# Substitutions in a nanobody against a helix-turn-helix regulator

The target is a helix-turn-helix transcriptional regulator from Eubacteriales.

Target sequence: MNVTYKKLWKLLIDKQITAADIRRATELSSCTMSKLRHDEPVSITVLLKVAAVLDCDISDMCEFEKSSVDR

Starting nanobody, numbered sequentially rather than by an antibody scheme: QVQLVESGGGLVQAGGSLRLSCAASGRGFSIKLIGWFRQAPGKERDIVAAILIRGGRTYYADSVKGRFTISRDNAKNTVYLQMNSLKPEDTAVYYCNANAYDPYTGVGFESWGQGTQVTVSS

Structure prediction before any mutation:
């Protein structure tokens, strides 16, 4: 099962918030931001921090994409 | 700057209950996330539960789901962790954590409490 953060990046565009704004408000490392950009897993703590800054739920920022047929 | 004061830790027999409190104070900052973490001797500090202040949504680690409840007092800036059906494996120092930011600059701050010991005897 894979994760995508496409919803996060669309939400940032809609709110006119930059990646630099997120880093400043969350103090996330550039390594963590790179993982978000490349749809790599991050900790639940990272997701909670970003959701808190954006005033949204984790489900508003990510989706799990299945690599096989859902059973 | 956000100050966090924990209380409510102690010694309890297995199967018992405790309620931890985290009182948060500070002006000029917006607190957006409050959580509880724990650290047992020789282990890393792990998230236990968290509450997103706006909207009131909660998160629980799998190991505590159904036993622990995080809640917020609307009249006070205080977050609680009700811990029921305690097990010896829950023995740890419990830390309150808050994530806040300055709404004028957008600069974020993370604050930790000093920790409160919870010991569950068999």
């Amino acid at each position: 099962m894979n994760v995508t953060y496409k919803k996060l990046w669309k939400l940032l565009i809609d709110k006119q918030i930059t990646a630099a704004d997120i880093r400043r408000a969350t103090e996330l490392s550039s390594c963590t931001m790179s993982k978000l950009r490349h749809d790599e897993p991050v900790s639940i703590t990272v997701l909670l921090k970003v959701a808190a800054v954006l005033d949204c739920d984790i489900s508003d920022m990510c989706e799990f994409e299945k690599s096989s047929v859902d059973r | 700057q956000v100050q966090l004061v924990e209380s409510g830790g102690g010694l309890v027999q297995a199967g018992g209950s405790l309620r931890l409190s985290c009182a948060a104070s500070g002006r000029g900052f917006s607190i957006k996330l409050i959580g509880w973490f724990r650290q047992a001797p020789g282990k890393e500090r792990d998230i236990v539960a968290a509450i997103l202040i706006r909207g009131g949504r909660t998160y629980y680690a799998d190991s505590v789901k159904g036993r622990f409840t995080i809640s917020r007092d609307n009249a006070k800036n205080t977050v609680y962790l009700q811990m029921n059906s305690l097990k010896p494996e829950d023995t740890a120092v419990y830390y309150c954590n808050a994530n806040a930011y300055d709404p004028y600059t957008g600069v974020g701050f993370e604050s930790w409490g000093q920790g409160t010991q919870v010991t569950v005897s068999s």

All structures here are computed, and every outcome is a prediction drawn from a modelled interface, not a measurement.

## N99->F and G106->R

What happens when the nanobody's CDR3 takes both N99->F and G106->R? The variant comes out ahead of the starting design in the prediction and becomes the running best.

N99 rests against target K49, whereas F99 lies on target A52 and V53, nonpolar partners that suit a phenyl ring. G106 only grazes the target, but R106 forms a salt bridge with its D21 and a hydrogen bond to its Q16 backbone. Binder Y101 also settles against target A25 and V53, while binder K32 loses its salt bridge to target D55. Either substitution could account for the gain, and both carry forward.

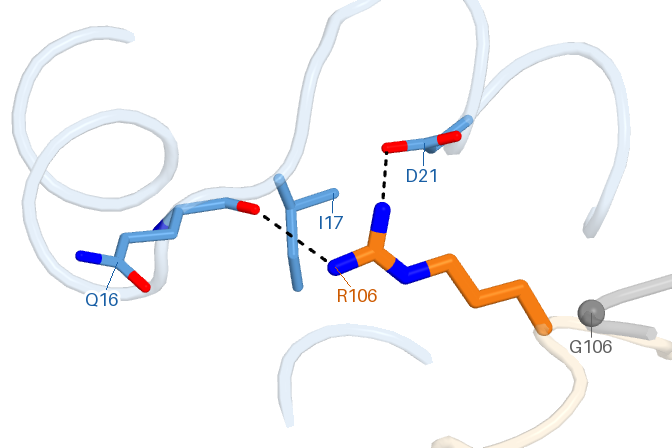
G106->R, with the old side chain in gray, the new one in orange, and target Q16, I17 and D21 in blue. These views use one predicted model apiece and draw its polar contacts as dashes; some don't hold up in repeat predictions, and the text doesn't count them.

## K32->N and L33->Y

How does CDR1 respond to K32->N with L33->Y? This pair comes out behind in the prediction, so the running best stays.

Both positions keep their target partners: A52 for N32, and L48 and K49 for Y33. The losses lie elsewhere, as binder L52 leaves target A51 and A52, and binder F99 leaves target V53. The bulkier tyrosine may shift how the loops sit, though removing the lysine's charge could also matter.

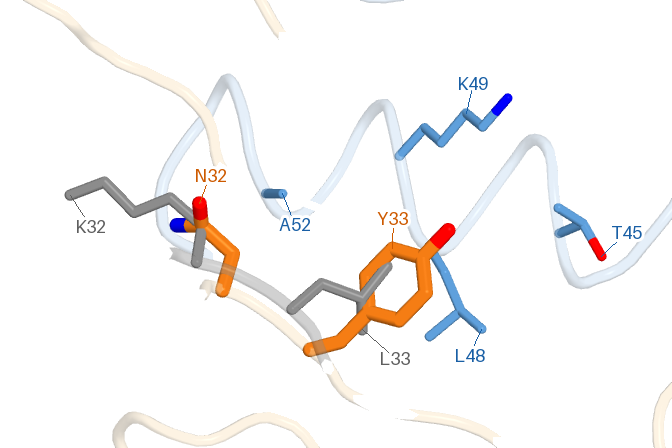
L33->Y and K32->N beside target T45, L48, K49 and A52.

## K32->S and Y101->M

What about K32->S together with Y101->M? The prediction puts this variant behind the running best.

The short serine hardly reaches target A52, which the lysine lies against. M101 keeps the tyrosine's contact with target V53 but gives up A25. Binder R106 also loses its hydrogen bond to target Q16 and its salt bridge to D21, so thinner contact in both loops is a plausible cause.

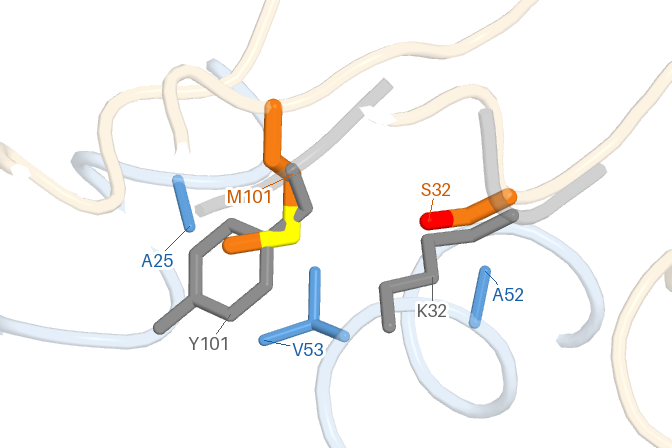
Y101->M and K32->S with target A25, A52 and V53.

## R54->E and Y101->W

Where do R54->E and Y101->W leave the design? It comes out far behind in the prediction.

Binder R54 forms a salt bridge with target D55, and glutamate replaces that attraction with two negative charges close together. W101 touches target A25 and V53 just as the tyrosine does. Charge reversal is therefore the likelier cause, although this variant does not isolate it.

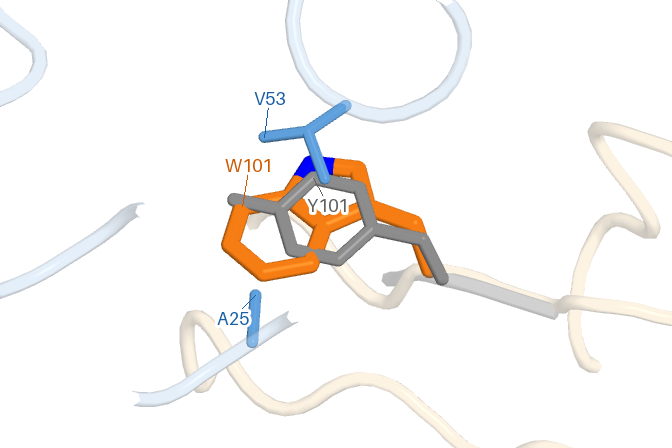
Y101->W next to target A25 and V53.

## Y59->E and Y101->R

What if two binder tyrosines become charged, through Y59->E and Y101->R? The result falls far behind the running best in the prediction.

Y59 covers target I44 and L48, while E59 retains only L48. R101 stays on target V53 and hydrogen bonds to its backbone, but lets go of A25. Binder R106 again loses its polar links to target Q16 and D21. Both tyrosines face nonpolar side chains, which probably offer little compensation for taking a charged group out of water.

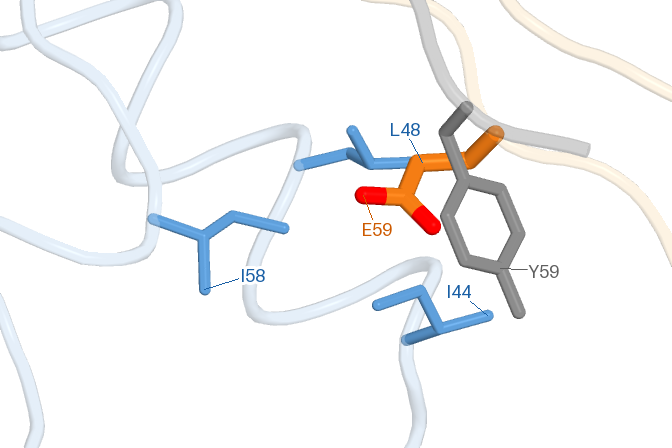
Y59->E with target I44, L48 and I58.

## Y101->F and E110->D

How do two conservative substitutions, Y101->F and E110->D, fare? Together they come out behind in the prediction.

D110 preserves the glutamate's salt bridge to target K49, but F101 only brushes target A25 and V53, where tyrosine sits firmly. Binder K32 regains its salt bridge to target D55, while binder R106 loses its hydrogen bond to target Q16. Removing a hydroxyl or shortening the acid may be enough to reseat CDR3.

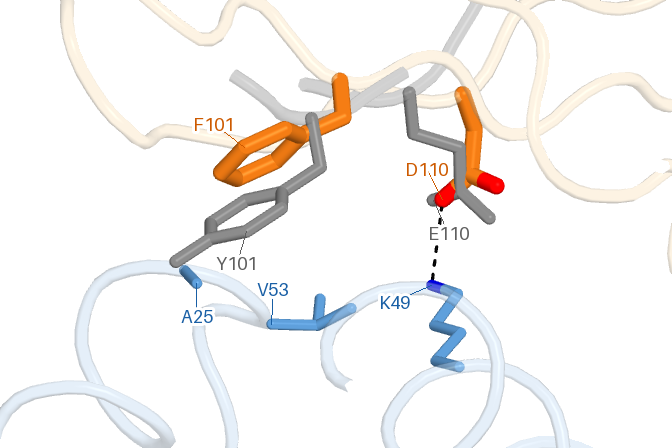
Y101->F and E110->D near target A25, K49 and V53.

## G55->R and Y59->W

What do G55->R and Y59->W do in CDR2? This variant comes out ahead in the prediction, and both substitutions join the running best.

Binder G55 has no lasting contact with the target. R55 forms a salt bridge with target D55, hydrogen bonds to that residue's backbone and lies against target C56. W59 keeps target I44 but drops the tyrosine's contact with L48. Elsewhere, binder F99 picks up target K49, and the hydrogen bond from binder R106 to target Q16 disappears. The extra positive charge beside an acidic target loop looks like the main benefit, but the tryptophan's share cannot be separated out.

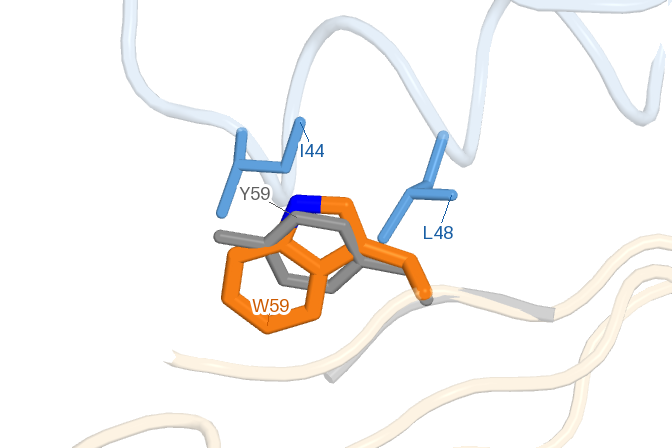
Y59->W alongside target I44 and L48.

## F99->Y

Does adding a hydroxyl, with F99->Y alone, make a difference? It does: the variant lands behind the running best in the prediction.

Y99 stays on target A52 and V53 and adds a hydrogen bond to the backbone of target A25, but loses the phenylalanine's contact with target K49. The new bond may not repay that loss and the cost of partly burying a polar group.

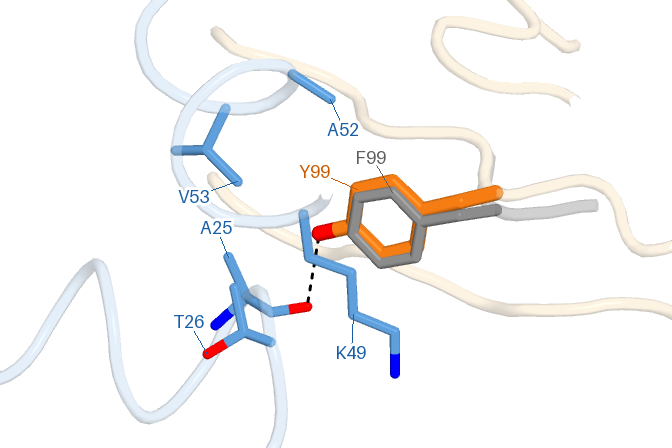
F99->Y among target A25, T26, K49, A52 and V53.

## F99->W

And a larger ring at the same position, F99->W? Tryptophan comes out far behind phenylalanine in the prediction.

Both rings touch target K49, A52 and V53, so the direct contacts do not explain the drop. Nearby, binder K32 leaves target A52, and binder R106 comes close to the similarly charged target R24. One reading is that the larger ring fits only by displacing its neighbours.

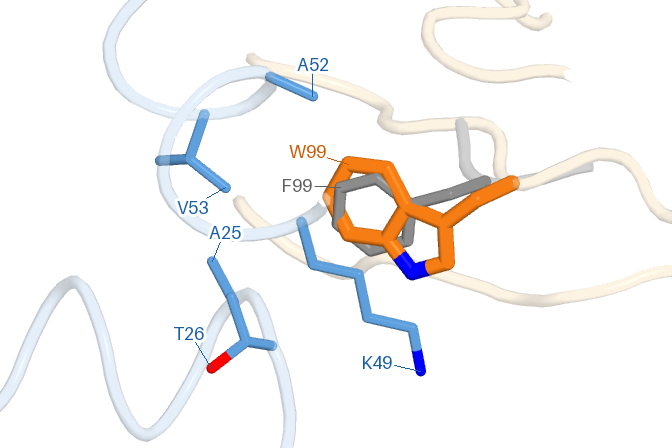
F99->W with target A25, T26, K49, A52 and V53.

## L52->D and R106->F

What follows from L52->D combined with R106->F? In the prediction, the pair ends up far behind the running best.

Binder L52 lies across target L48, A51 and A52, a nonpolar patch that aspartate scarcely touches. F106 cannot keep the arginine's salt bridge to target D21 and merely skims target R24 and A25. Each substitution removes a good chemical match, so both probably contribute.

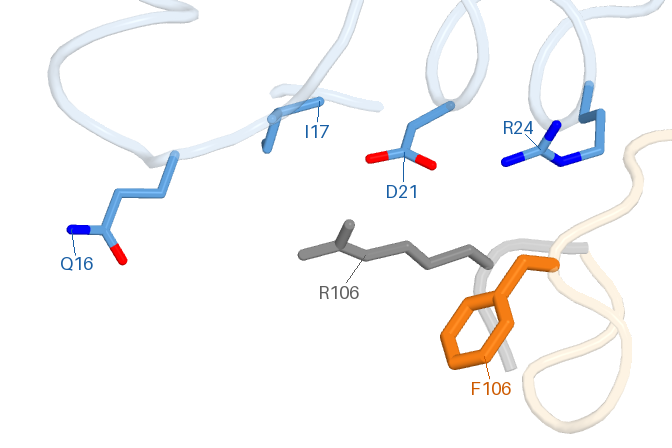
R106->F near target Q16, I17, D21 and R24.

## F99->A and Y101->M

How does the design do when F99->A and Y101->M replace two CDR3 rings? It comes out behind in the prediction.

F99 spans target K49, A52 and V53, whereas alanine only just reaches K49. M101 reduces the tyrosine's hold on target A25 and V53 to a faint touch on A25. Binder V107 and G108 recover their original contacts with target R24, which may cushion the loss of nonpolar packing.

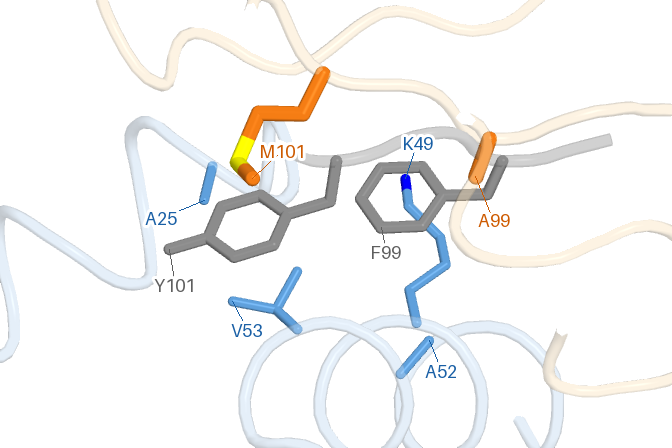
F99->A and Y101->M beside target A25, K49, A52 and V53.

## L33->P

What does L33->P do on its own? The prediction places it far behind the running best.

Binder L33 rests against target L48 and K49. With proline, the modelled complex has no reliable arrangement, so there are no new contacts to interpret. Proline restricts the backbone and lacks an amide hydrogen, and it may distort this end of CDR1.

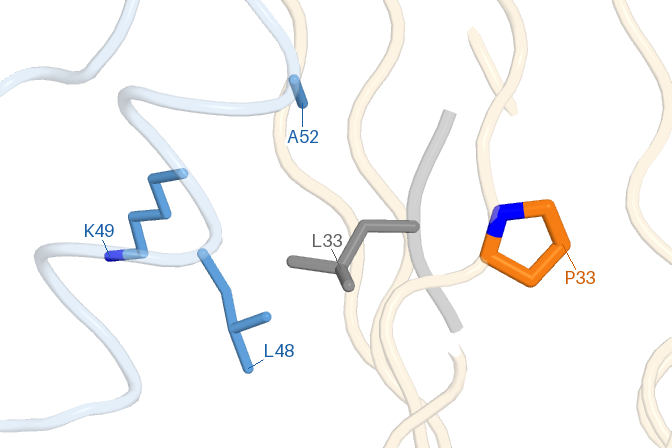
L33->P with target L48, K49 and A52.

## K32->R

Does it matter which positive residue sits at binder position 32, as in K32->R? Arginine comes out ahead in the prediction and is carried into the running best.

Like lysine, it lies against target A52, but it also hydrogen bonds to the backbone of target A52 and V53. These residues sit at the end of a helix, where carbonyl oxygens are often available, and arginine's broad guanidinium group can donate to several at once. That likely explains the gain, which comes despite looser packing between binder R57 and target D57.

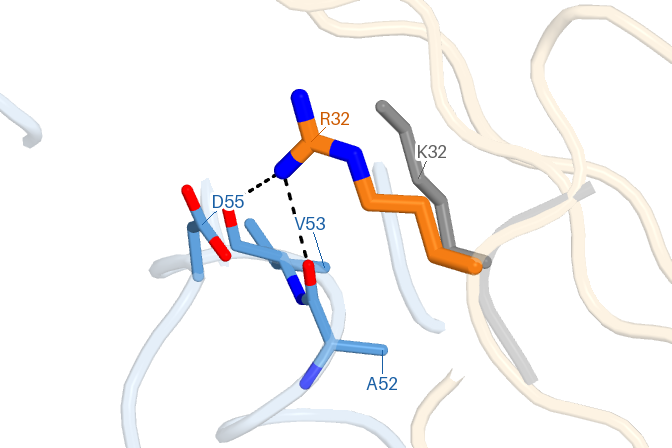
K32->R next to target A52, V53 and D55.

## L33->F and R55->G

What is the effect of L33->F alongside R55->G, which restores the original glycine? This variant comes out far behind in the prediction.

F33 keeps the leucine's target partners, L48 and K49, and adds A52. Glycine, however, gives up everything binder R55 does at target D55 and C56. Binder L52 also leaves target A51 and A52, as it does in the Y33 variant. A ring at position 33 may crowd that leucine, adding to the cost of the missing arginine.

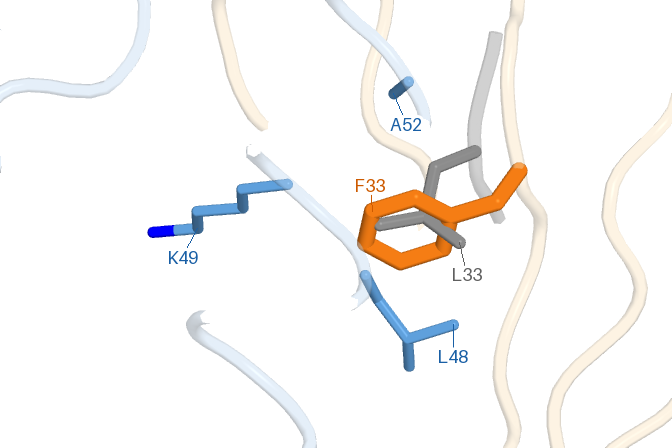
L33->F beside target L48, K49 and A52.

## A50->I and W59->F

How does redistributing nonpolar bulk with A50->I and W59->F turn out? The running best stays, as the pair comes out behind in the prediction.

I50 makes firm contact with target L48, which alanine only grazes. F59 meets target L48 and I58 in place of the tryptophan's partner, I44. Binder L33 trades target K49 for A52, and binder L52 loses target A51. The added bulk around L48 may disturb existing packing, or uncovering I44 may be the cost.

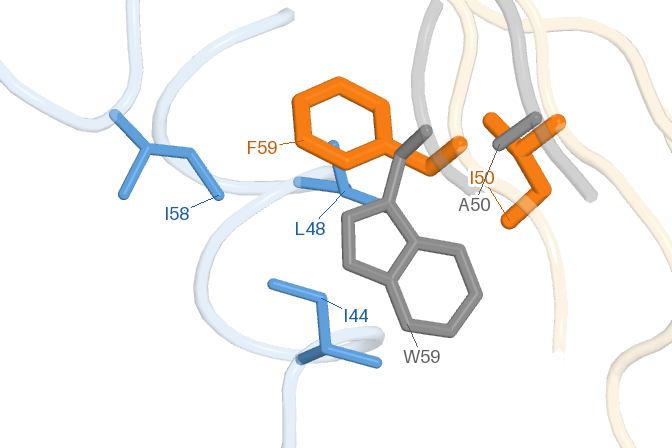
W59->F and A50->I with target I44, L48 and I58.

## R55->S and Y101->R

Where does R55->S with Y101->R rank? It trails far behind the running best in the prediction.

Serine makes only glancing contact with target D55, losing the arginine's salt bridge and backbone hydrogen bond. R101 hardly engages target A25 and V53, the tyrosine's partners. Binder R32 also loses its packing against target A52 and its hydrogen bond to V53, suggesting that the disruption spreads beyond the substituted sites.

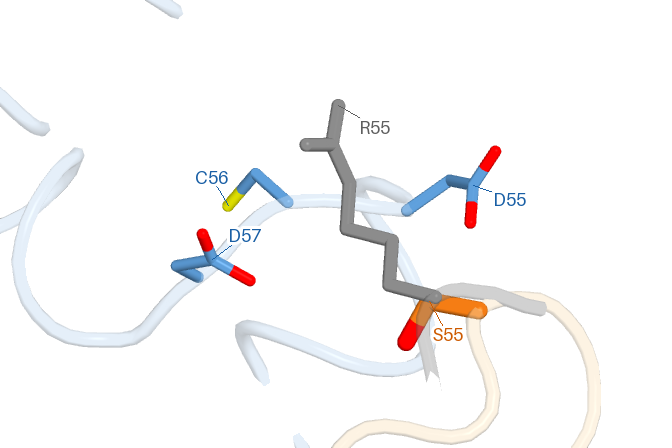
R55->S near target D55, C56 and D57.

## R55->K and Y101->R

What if Y101->R is paired with R55->K instead? This version also comes out far behind in the prediction.

K55 keeps the arginine's backbone hydrogen bond to target D55 and its contact with D55 and C56, though not the salt bridge. R101 again only skims target A25 and V53. Every variant containing Y101->R falls far behind, which casts suspicion on it, although it never appears alone.

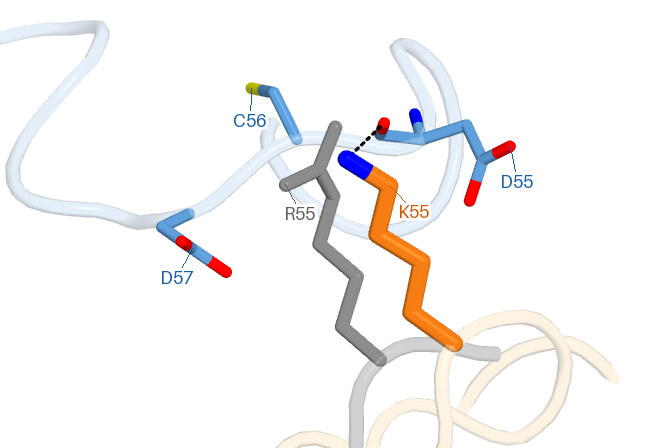
R55->K with target D55, C56 and D57.

## L52->S and G108->N

What comes of introducing two polar side chains, L52->S and G108->N? The prediction leaves this variant far behind the running best.

N108 rests on target A25 and hydrogen bonds to its backbone, where glycine makes little contact. Serine, though, abandons the leucine's patch on target L48, A51 and A52, and binder R32 loses its hydrogen bonds to target A52 and V53. As with L52->D, losing the nonpolar side chain is a likely cause.

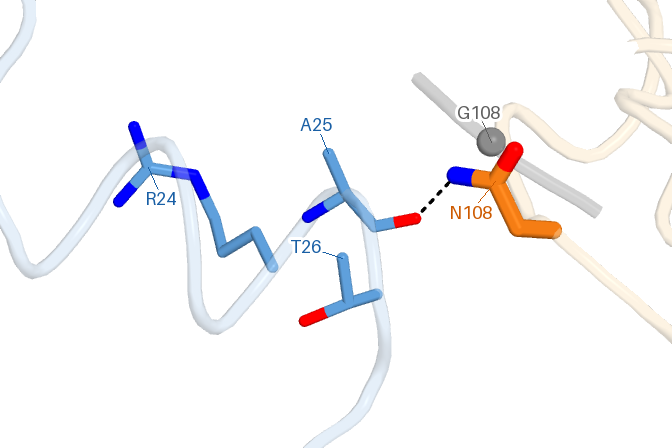
G108->N alongside target R24, A25 and T26.

## K32->R, G55->R, Y59->W, N99->F and G106->R together

The overall best design carries these five substitutions. It comes out far ahead of the starting nanobody in the prediction, and its interface is modelled with confidence.

Final sequence: QVQLVESGGGLVQAGGSLRLSCAASGRGFSIRLIGWFRQAPGKERDIVAAILIRRGRTWYADSVKGRFTISRDNAKNTVYLQMNSLKPEDTAVYYCNAFAYDPYTRVGFESWGQGTQVTVSS

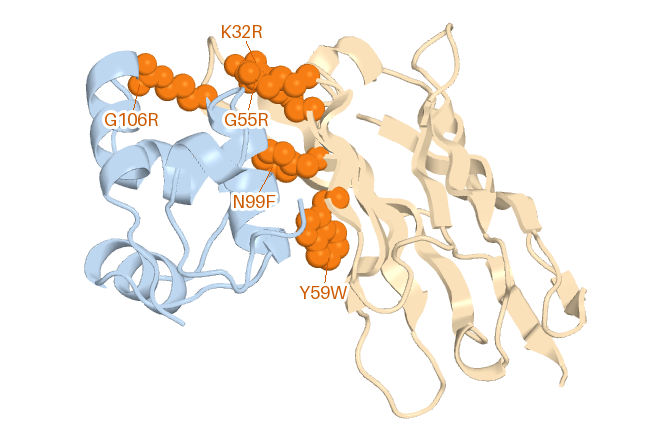
The whole final complex, with the target in pale blue, the binder in pale orange and the side chains that differ from the start as orange spheres.

## What this target wants from a binder

The predictions favor a nonpolar centre. Binder L33 and L52 cover target L48, K49, A51 and A52, with binder W59 on target I44. The rings of binder F99 and Y101 lie over target A25 and V53, and F99 also reaches T26 and A52. Fit matters at position 99, where single substitutions put phenylalanine ahead of tyrosine and far ahead of tryptophan.

Around that centre, they favor arginines facing acids and backbone carbonyls. Binder R54 and R55 pair with target D55, R57 with target D57, and R106 with target D21 and the Q16 backbone. R32, the only gain shown in isolation, bonds to the target backbone at A52 and V53. Binder E110 supplies the opposite charge for target K49.

The predictions argue against proline at binder position 33 and a larger ring at 99. With less certainty, because these substitutions come in pairs, they also disfavor rings at 33, polar residues at 52, acids at 54 or 59, and replacing R55 or Y101. They tend to favor new contacts only when the existing nonpolar packing stays largely intact.